# Fitting a minibinder to a sheet with a tryptophan

A tryptophan sits on one strand of the target site, offering a broad aromatic face and a backbone that can form hydrogen bonds. Around it lie mostly hydrophobic strand residues and a loop with two leucines. The target is a bacterial pyridoxamine 5'-phosphate oxidase N-terminal domain-containing protein, and the binder has 92 residues.

Target sequence: MATLEMILNEAHTAVLATVDEKGRPHLRWMTPALIGGREGAVFAVTSPGFDKTRQLEKHPEVEWLFQTPLLDTVVMARGKINVLDNPSILAEVLESLGPYMHSFWRLQGEARDLVVLETIIEEAVCYWPLKGRKEVVSGW

Starting binder: SSRQKEFLKQLLKEVGALSGEEDEAEEIANLDFDSADDLKKLRDFVKKLFKKNGMDVDFGDFDFGDDENPSEFISFIIAVLFFMIYYILRHQ

All structures and binding effects here are a model's predictions, and none were measured.

At the start, binder residues 56–58 paired with the target's strand at P25–L27. The binder's fourth helix lay across the sheet, with F76 on the target's tryptophan, W29, while its first helix met the target's P69–L71 loop. A script chose the replacements, and each variant was built on and compared with the reference, the best design so far.

## D56→S/N69→Y

The predicted effect of D56→S/N69→Y on binding was neutral. On the binder's strand, serine kept the backbone hydrogen bonds to target P25 and L27 and a hydrogen bond to H26, though it no longer packed against H26. The aspartate's charge seemed dispensable. Loop position 69 had no lasting target contact in either form.

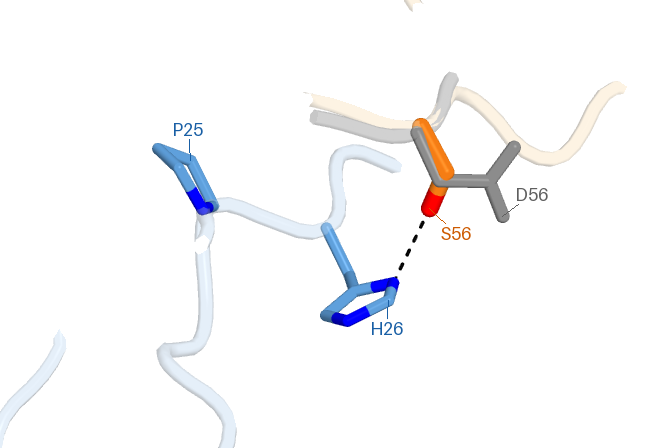
D56→S beside target P25 and H26, with the old side chain gray, the new one orange and target residues blue. Dashes in these pictures mark polar contacts in a single prediction; some don't hold up in repeat predictions, and the text doesn't count them.

## F82→Y/F83→I

Modelling F82→Y/F83→I suggested poorer binding. In the fourth helix, F82 had rested on target L65, V74, M76 and Y127, whereas tyrosine only grazed L65 and Y127. I83 kept target L27 but traded A17, E63 and M76 for V15 and L65. A hydroxyl and a shorter, branched side chain may both suit this largely greasy surface poorly.

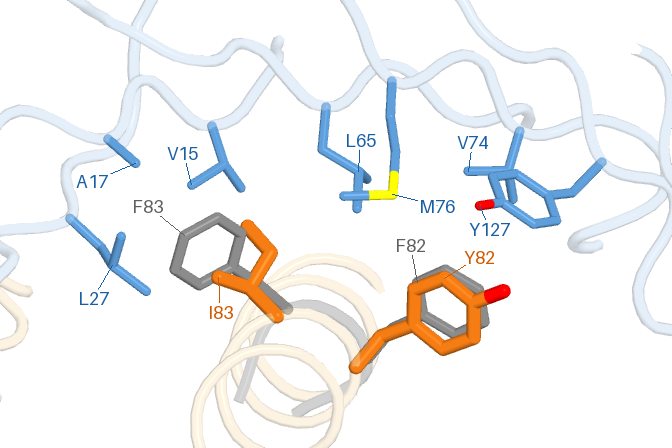
F82→Y/F83→I with target A17, L27, L65, V74, M76 and Y127.

## F64→V/F83→I

Compared with the reference, F64→V/F83→I was predicted to reduce affinity. Loop position 64 stayed clear of the target. I83 shifted as before, and the binder's unchanged F82 lost target M76 and Y127. Two setbacks sharing isoleucine cast suspicion on it, although it was never tested alone.

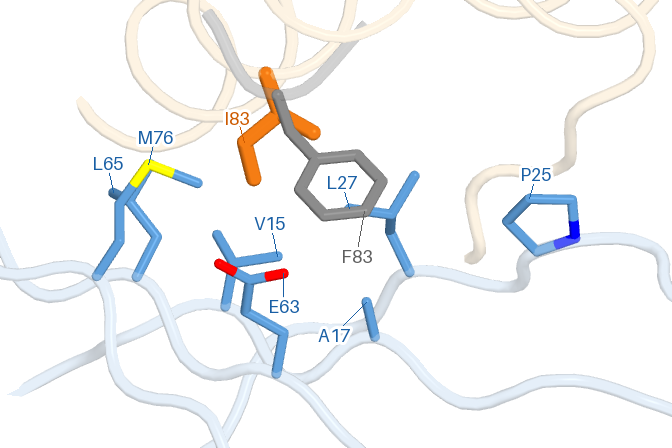
F83→I among target V15, A17, L27, E63, L65 and M76.

## R3→K/Q4→N

With R3→K/Q4→N, predicted binding was essentially unaffected. In the first helix, R3 had only brushed target D72 and L130, so lysine's lack of a persistent contact gave up little. N4, a shorter amide, preserved the hydrogen bond to the backbone of target P69.

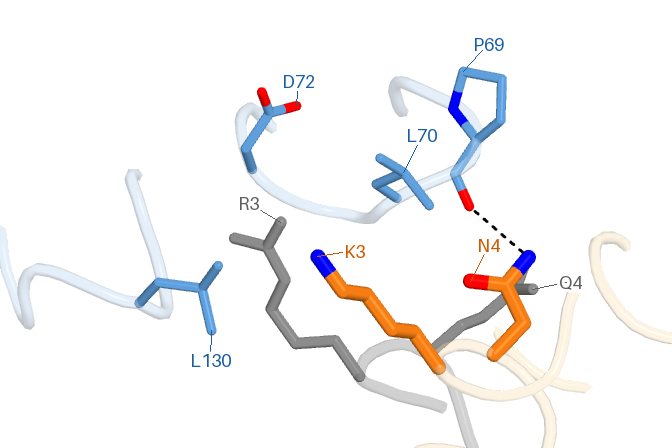
R3→K/Q4→N near target P69, L70, D72 and L130.

## S75→R/Y86→R

The computed effect of S75→R/Y86→R was neutral. R75, in the fourth helix, added hydrogen bonds to target T13 and the Q67 backbone and packed on Q67 and P69. R86 kept the tyrosine's contact with target M76 but lost E63. Gains and losses may have cancelled, or the new polar contacts may have been worth little against water.

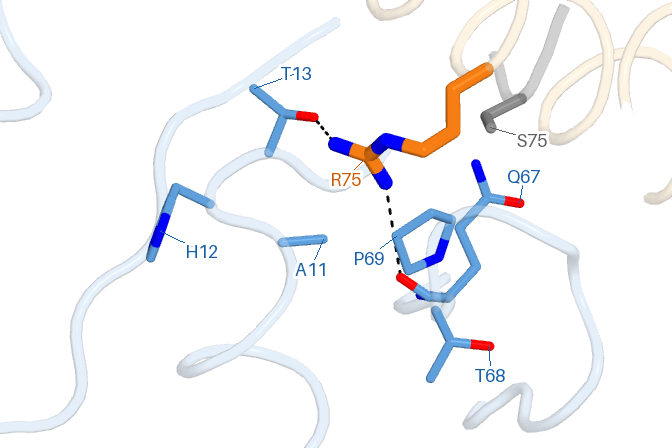
S75→R with target T13, Q67 and P69.

## F7→A/M55→S/F82→L/R90→K

Predictions for F7→A/M55→S/F82→L/R90→K pointed to far poorer binding, with no reliable placement of the binder. Three hydrophobic side chains shrank at once: F7 on target L71 and L130, M55 on P25, and F82 on the sheet. Position 90, formerly near target R78, stayed positive. Lost packing is a plausible cause, but no single replacement can be blamed.

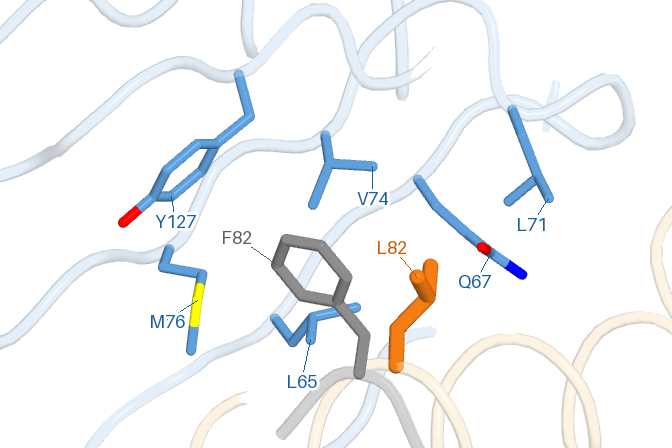
F82→L with target L65, V74, M76 and Y127.

## R3→Q/V57→I

R3→Q/V57→I was predicted to lower affinity relative to the reference. Q3 grazed target L70 instead of D72 and L130, and strand residue 57 only skimmed target L27 in either form. The binder's F82 lost target Y127, but the contacts at the replaced positions do not explain the decline.

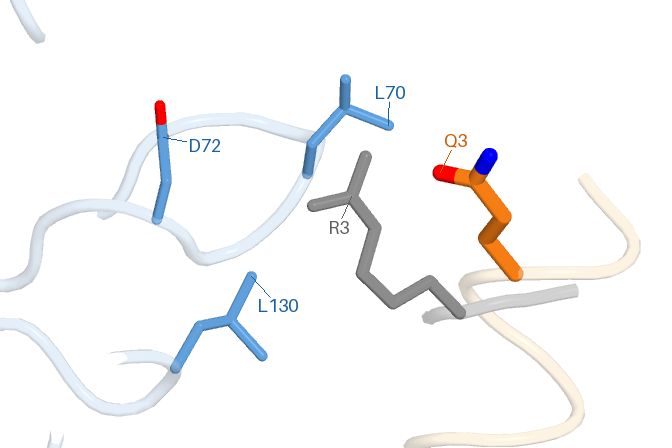
R3→Q near target L70, D72 and L130.

## M55→E/D61→N

Next came M55→E/D61→N, which sharply diminished predicted binding and left the binder's position uncertain. M55, in the loop just before the binder's strand, had covered target P25, while D61 had no stable contact. A carboxylate is probably a poor partner for that proline ring, though N61 may have contributed.

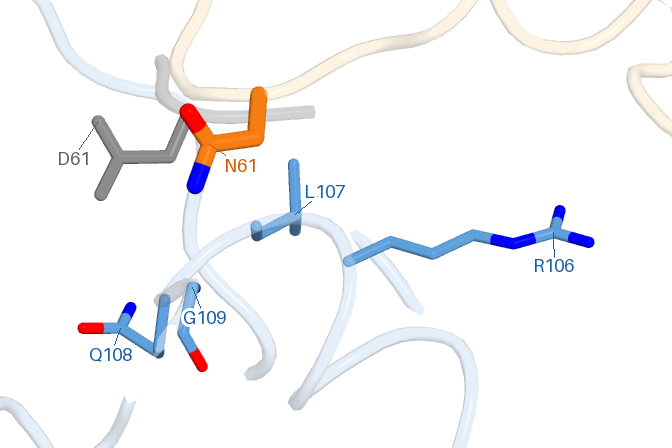
D61→N near target R106, L107 and Q108.

## I78→V/F83→E

The modelled effect of I78→V/F83→E was severely detrimental, and no dependable complex emerged. Valine shortened a side chain that had leaned on target L71. Glutamate put a negative charge where F83 had met target A17, L27, M76 and the acidic E63, likely combining lost packing with repulsion.

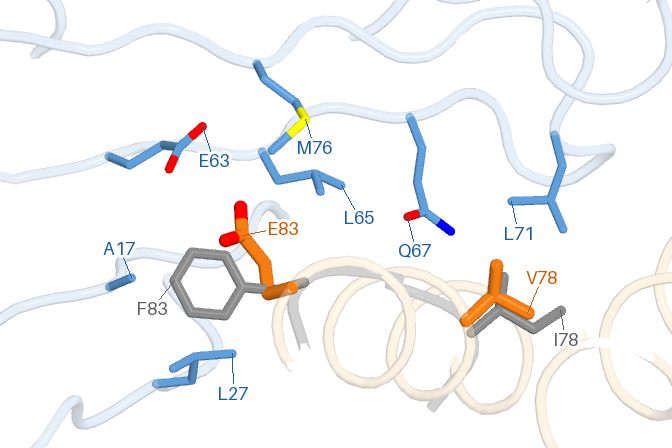
I78→V/F83→E with target A17, L27, E63, L71 and M76.

## D56→P/D58→E

Modelling D56→P/D58→E suggested much poorer binding, without a trustworthy pose. Both aspartates had paired with the target through their backbones, D56 with P25 and L27, and D58 with L27. Proline has no backbone NH to donate, so it plausibly broke the pairing.

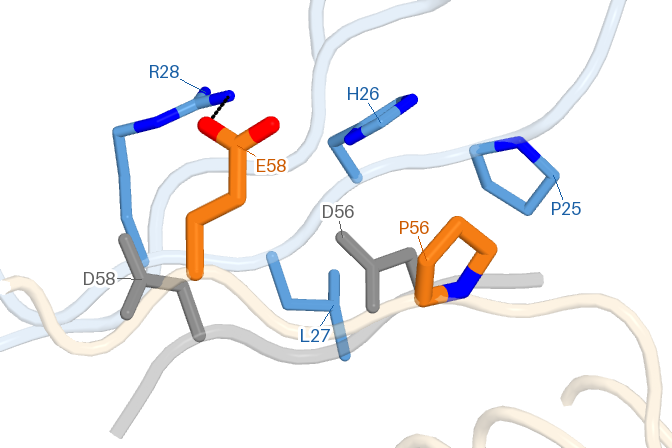
D56→P/D58→E along target P25, H26, L27 and R28.

## G60→D/D61→Q

Against the reference, G60→D/D61→Q was predicted to enhance affinity, and it became the new reference. Neither loop position had held on to the target before, and D60 still did not. Q61, longer and uncharged, hydrogen-bonded to the backbone of target W29 and packed on L107.

The binder's F62 and E72 also engaged W29, and D58 settled against target R28. The pair may have helped the loop close around the tryptophan.

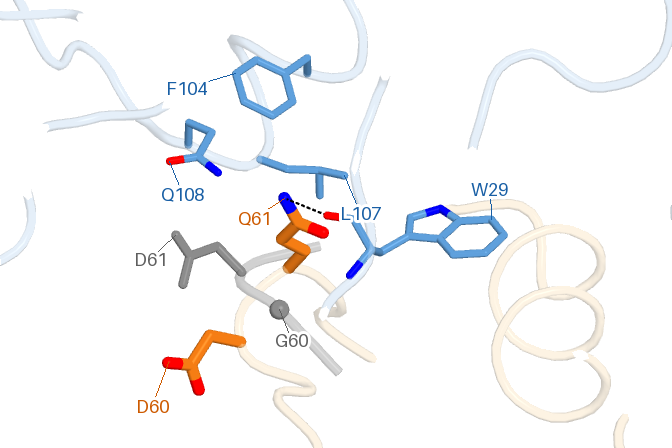
G60→D/D61→Q with target W29, F104, L107 and Q108.

## M55→F/Q61→E

Under M55→F/Q61→E, predicted binding fell steeply and no convincing pose remained. Phenylalanine added bulk where M55 had met target P25. Glutamate resembles glutamine in shape, but its charged side chain cannot donate a hydrogen bond, which may have undone the contact with the target's W29 backbone.

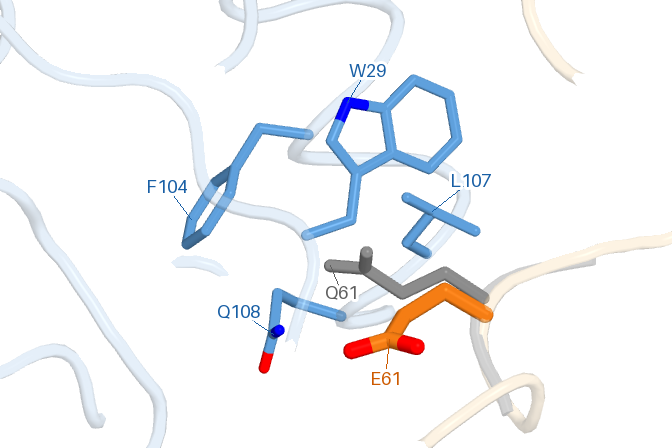
Q61→E near target W29, F104 and L107.

## M55→F/A79→V

The predicted effect of M55→F/A79→V was strongly detrimental. F55 reached target L27 as well as P25, and V79, in the fourth helix, added target V15, W29 and L65 to alanine's contact with Q67. However, the binder's Y87 lost P25. The extra contacts may reflect crowding, and both variants carrying F55 fared badly.

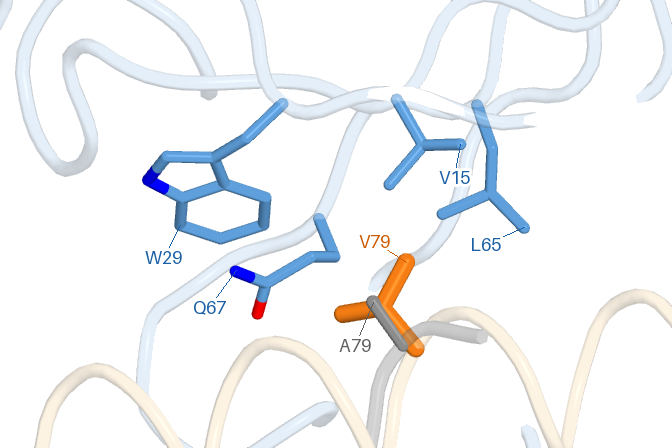
A79→V among target V15, W29, L65 and Q67.

## D56→Q/D58→L

Calculations on D56→Q/D58→L suggested far weaker binding, with no credible docked arrangement. Both residues can form the backbone bonds of a strand, so proline's problem did not apply. Leucine did remove a negative charge beside target R28, a possible cause that cannot be separated from Q56.

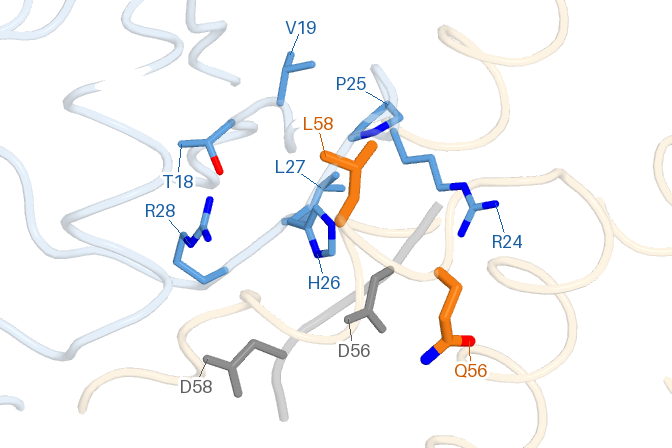
D56→Q/D58→L laid onto the reference's pose, with target P25, H26, L27 and R28.

## M55→Q/D56→S/F76→L/F83→W

M55→Q/D56→S/F76→L/F83→W was predicted to preserve the reference's affinity. Q55 still packed on target P25, and S56 maintained the strand pairing. L76 gave up target V15 and R28 but kept W29 and reached T13. W83 retained the phenylalanine's contacts and added P25, suggesting room for a larger aromatic ring. The variant was not carried forward.

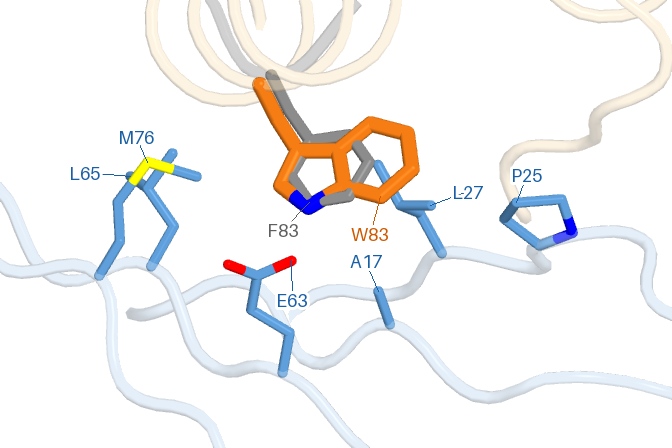
F83→W with target A17, P25, L27, L65 and M76.

## R3→Y/F50→W

Here R3→Y/F50→W greatly diminished predicted binding, and the binder could not be placed with confidence. R3 had rested on target L70 in the reference, and F50, in the third helix, on target L27. The bulkier tryptophan might have disturbed the binder's core or its fit beside the strand, but tyrosine's share is unknown.

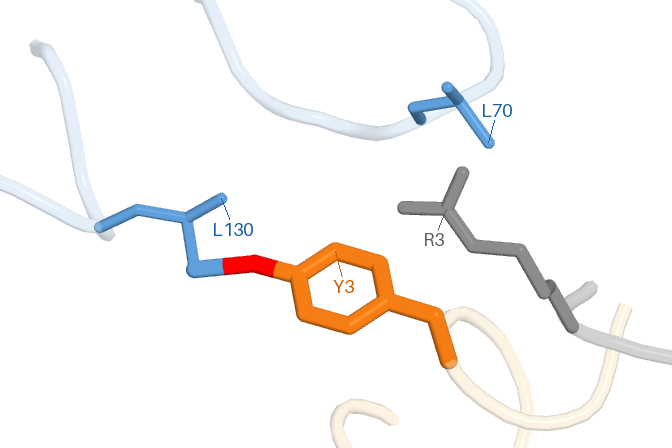
R3→Y near target L70 and L130.

## D56→P/D58→M

The computed effect of D56→P/D58→M was again heavily detrimental, with no well-defined complex. Proline removed a backbone donor facing the target's strand, and methionine removed the charge beside target R28. Every variant that replaced D58 did badly, but each also changed position 56.

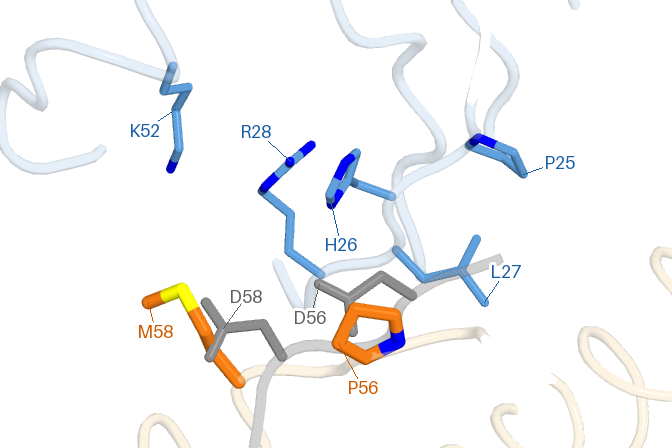
D56→P/D58→M along target P25, H26, L27 and R28.

## R3→G/F7→R

Modelling R3→G/F7→R suggested better binding, and it became the reference. G3 kept only a glancing contact with target L70. Where F7 had packed on target L70 and L71, R7 hydrogen-bonded to the L70 backbone and packed on L71 and L130. Arginine may suit this loop because its carbon chain can lie on leucines while its tip reaches a carbonyl, though G3 could share the credit.

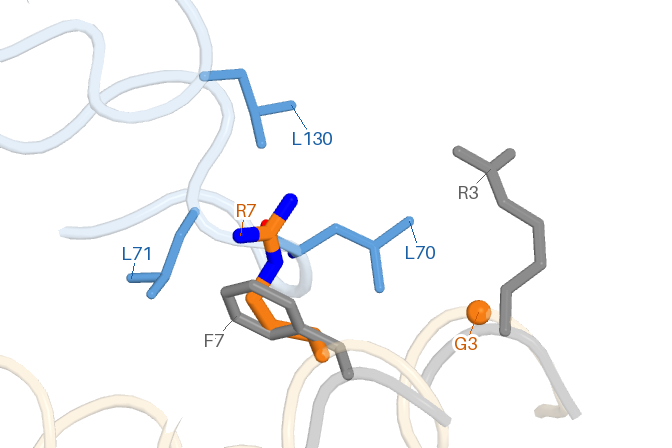
R3→G/F7→R with target L70, L71 and L130.

## Q4→R/D56→S/N69→Y/Y86→Q

Compared with the reference, Q4→R/D56→S/N69→Y/Y86→Q was predicted to enhance affinity and was kept. R4 packed on target L70 as Q4 had, S56 preserved the strand pairing, and Y69 remained off the target. Q86 held target M76 and Y127 but lost E63, while the binder's F82 gained M76.

D56→S/N69→Y had been neutral earlier, hinting at R4 or Q86, but the background had changed and the contacts offer no clear explanation.

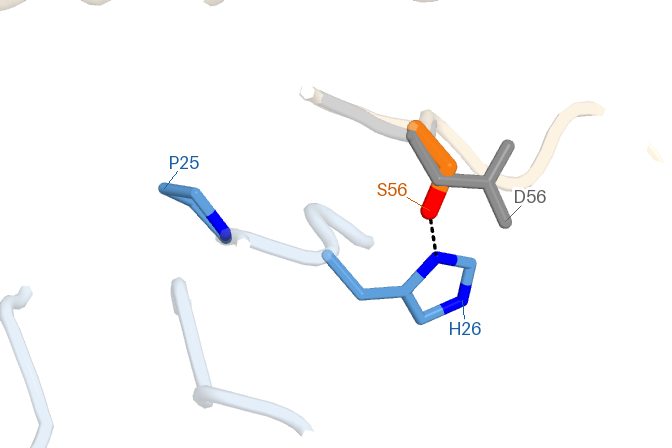
D56→S beside target P25 and H26.

## The final design

That last variant was the best overall, with far better predicted binding than the start and a confidently modelled interface. It carried R3→G/Q4→R/F7→R/D56→S/G60→D/D61→Q/N69→Y/Y86→Q.

Final binder: SSGRKERLKQLLKEVGALSGEEDEAEEIANLDFDSADDLKKLRDFVKKLFKKNGMSVDFDQFDFGDDEYPSEFISFIIAVLFFMIQYILRHQ

In the final model, the binder's E72 and R90 formed salt bridges with target R106 and E63. Binder F62 remained on target W29, although Q61's earlier contacts were no longer evident.

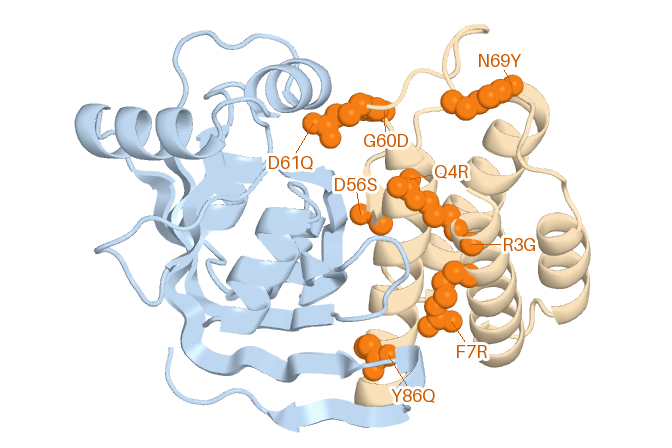
The final complex, with the target pale blue, the binder pale orange and side chains that differ from the start as orange spheres.

## What this target wants

The predictions favor a binder strand paired with target P25–L27, with a small polar residue such as serine or aspartate at 56 and aspartate at 58, beside target R28. Methionine at 55, or possibly glutamine, covers target P25.

They also favor hydrophobic packing across the sheet: phenylalanine at binder positions 50 and 82, a large aromatic at 83, and I78, V80 and a small A79 nearby. Binder F62 and F76 cover target W29, with leucine tolerated at 76 in one combination. D60/Q61 was the favored loop pair. At the target's leucine loop, G3/R7 did better than R3/F7, and position 86 did not need a ring.

The predictions argue against proline in the strand, acids at 55 or 83, isoleucine at 83, and added bulk at 50, 55 or 79. These replacements were all tested alongside others, so each warning remains an inference.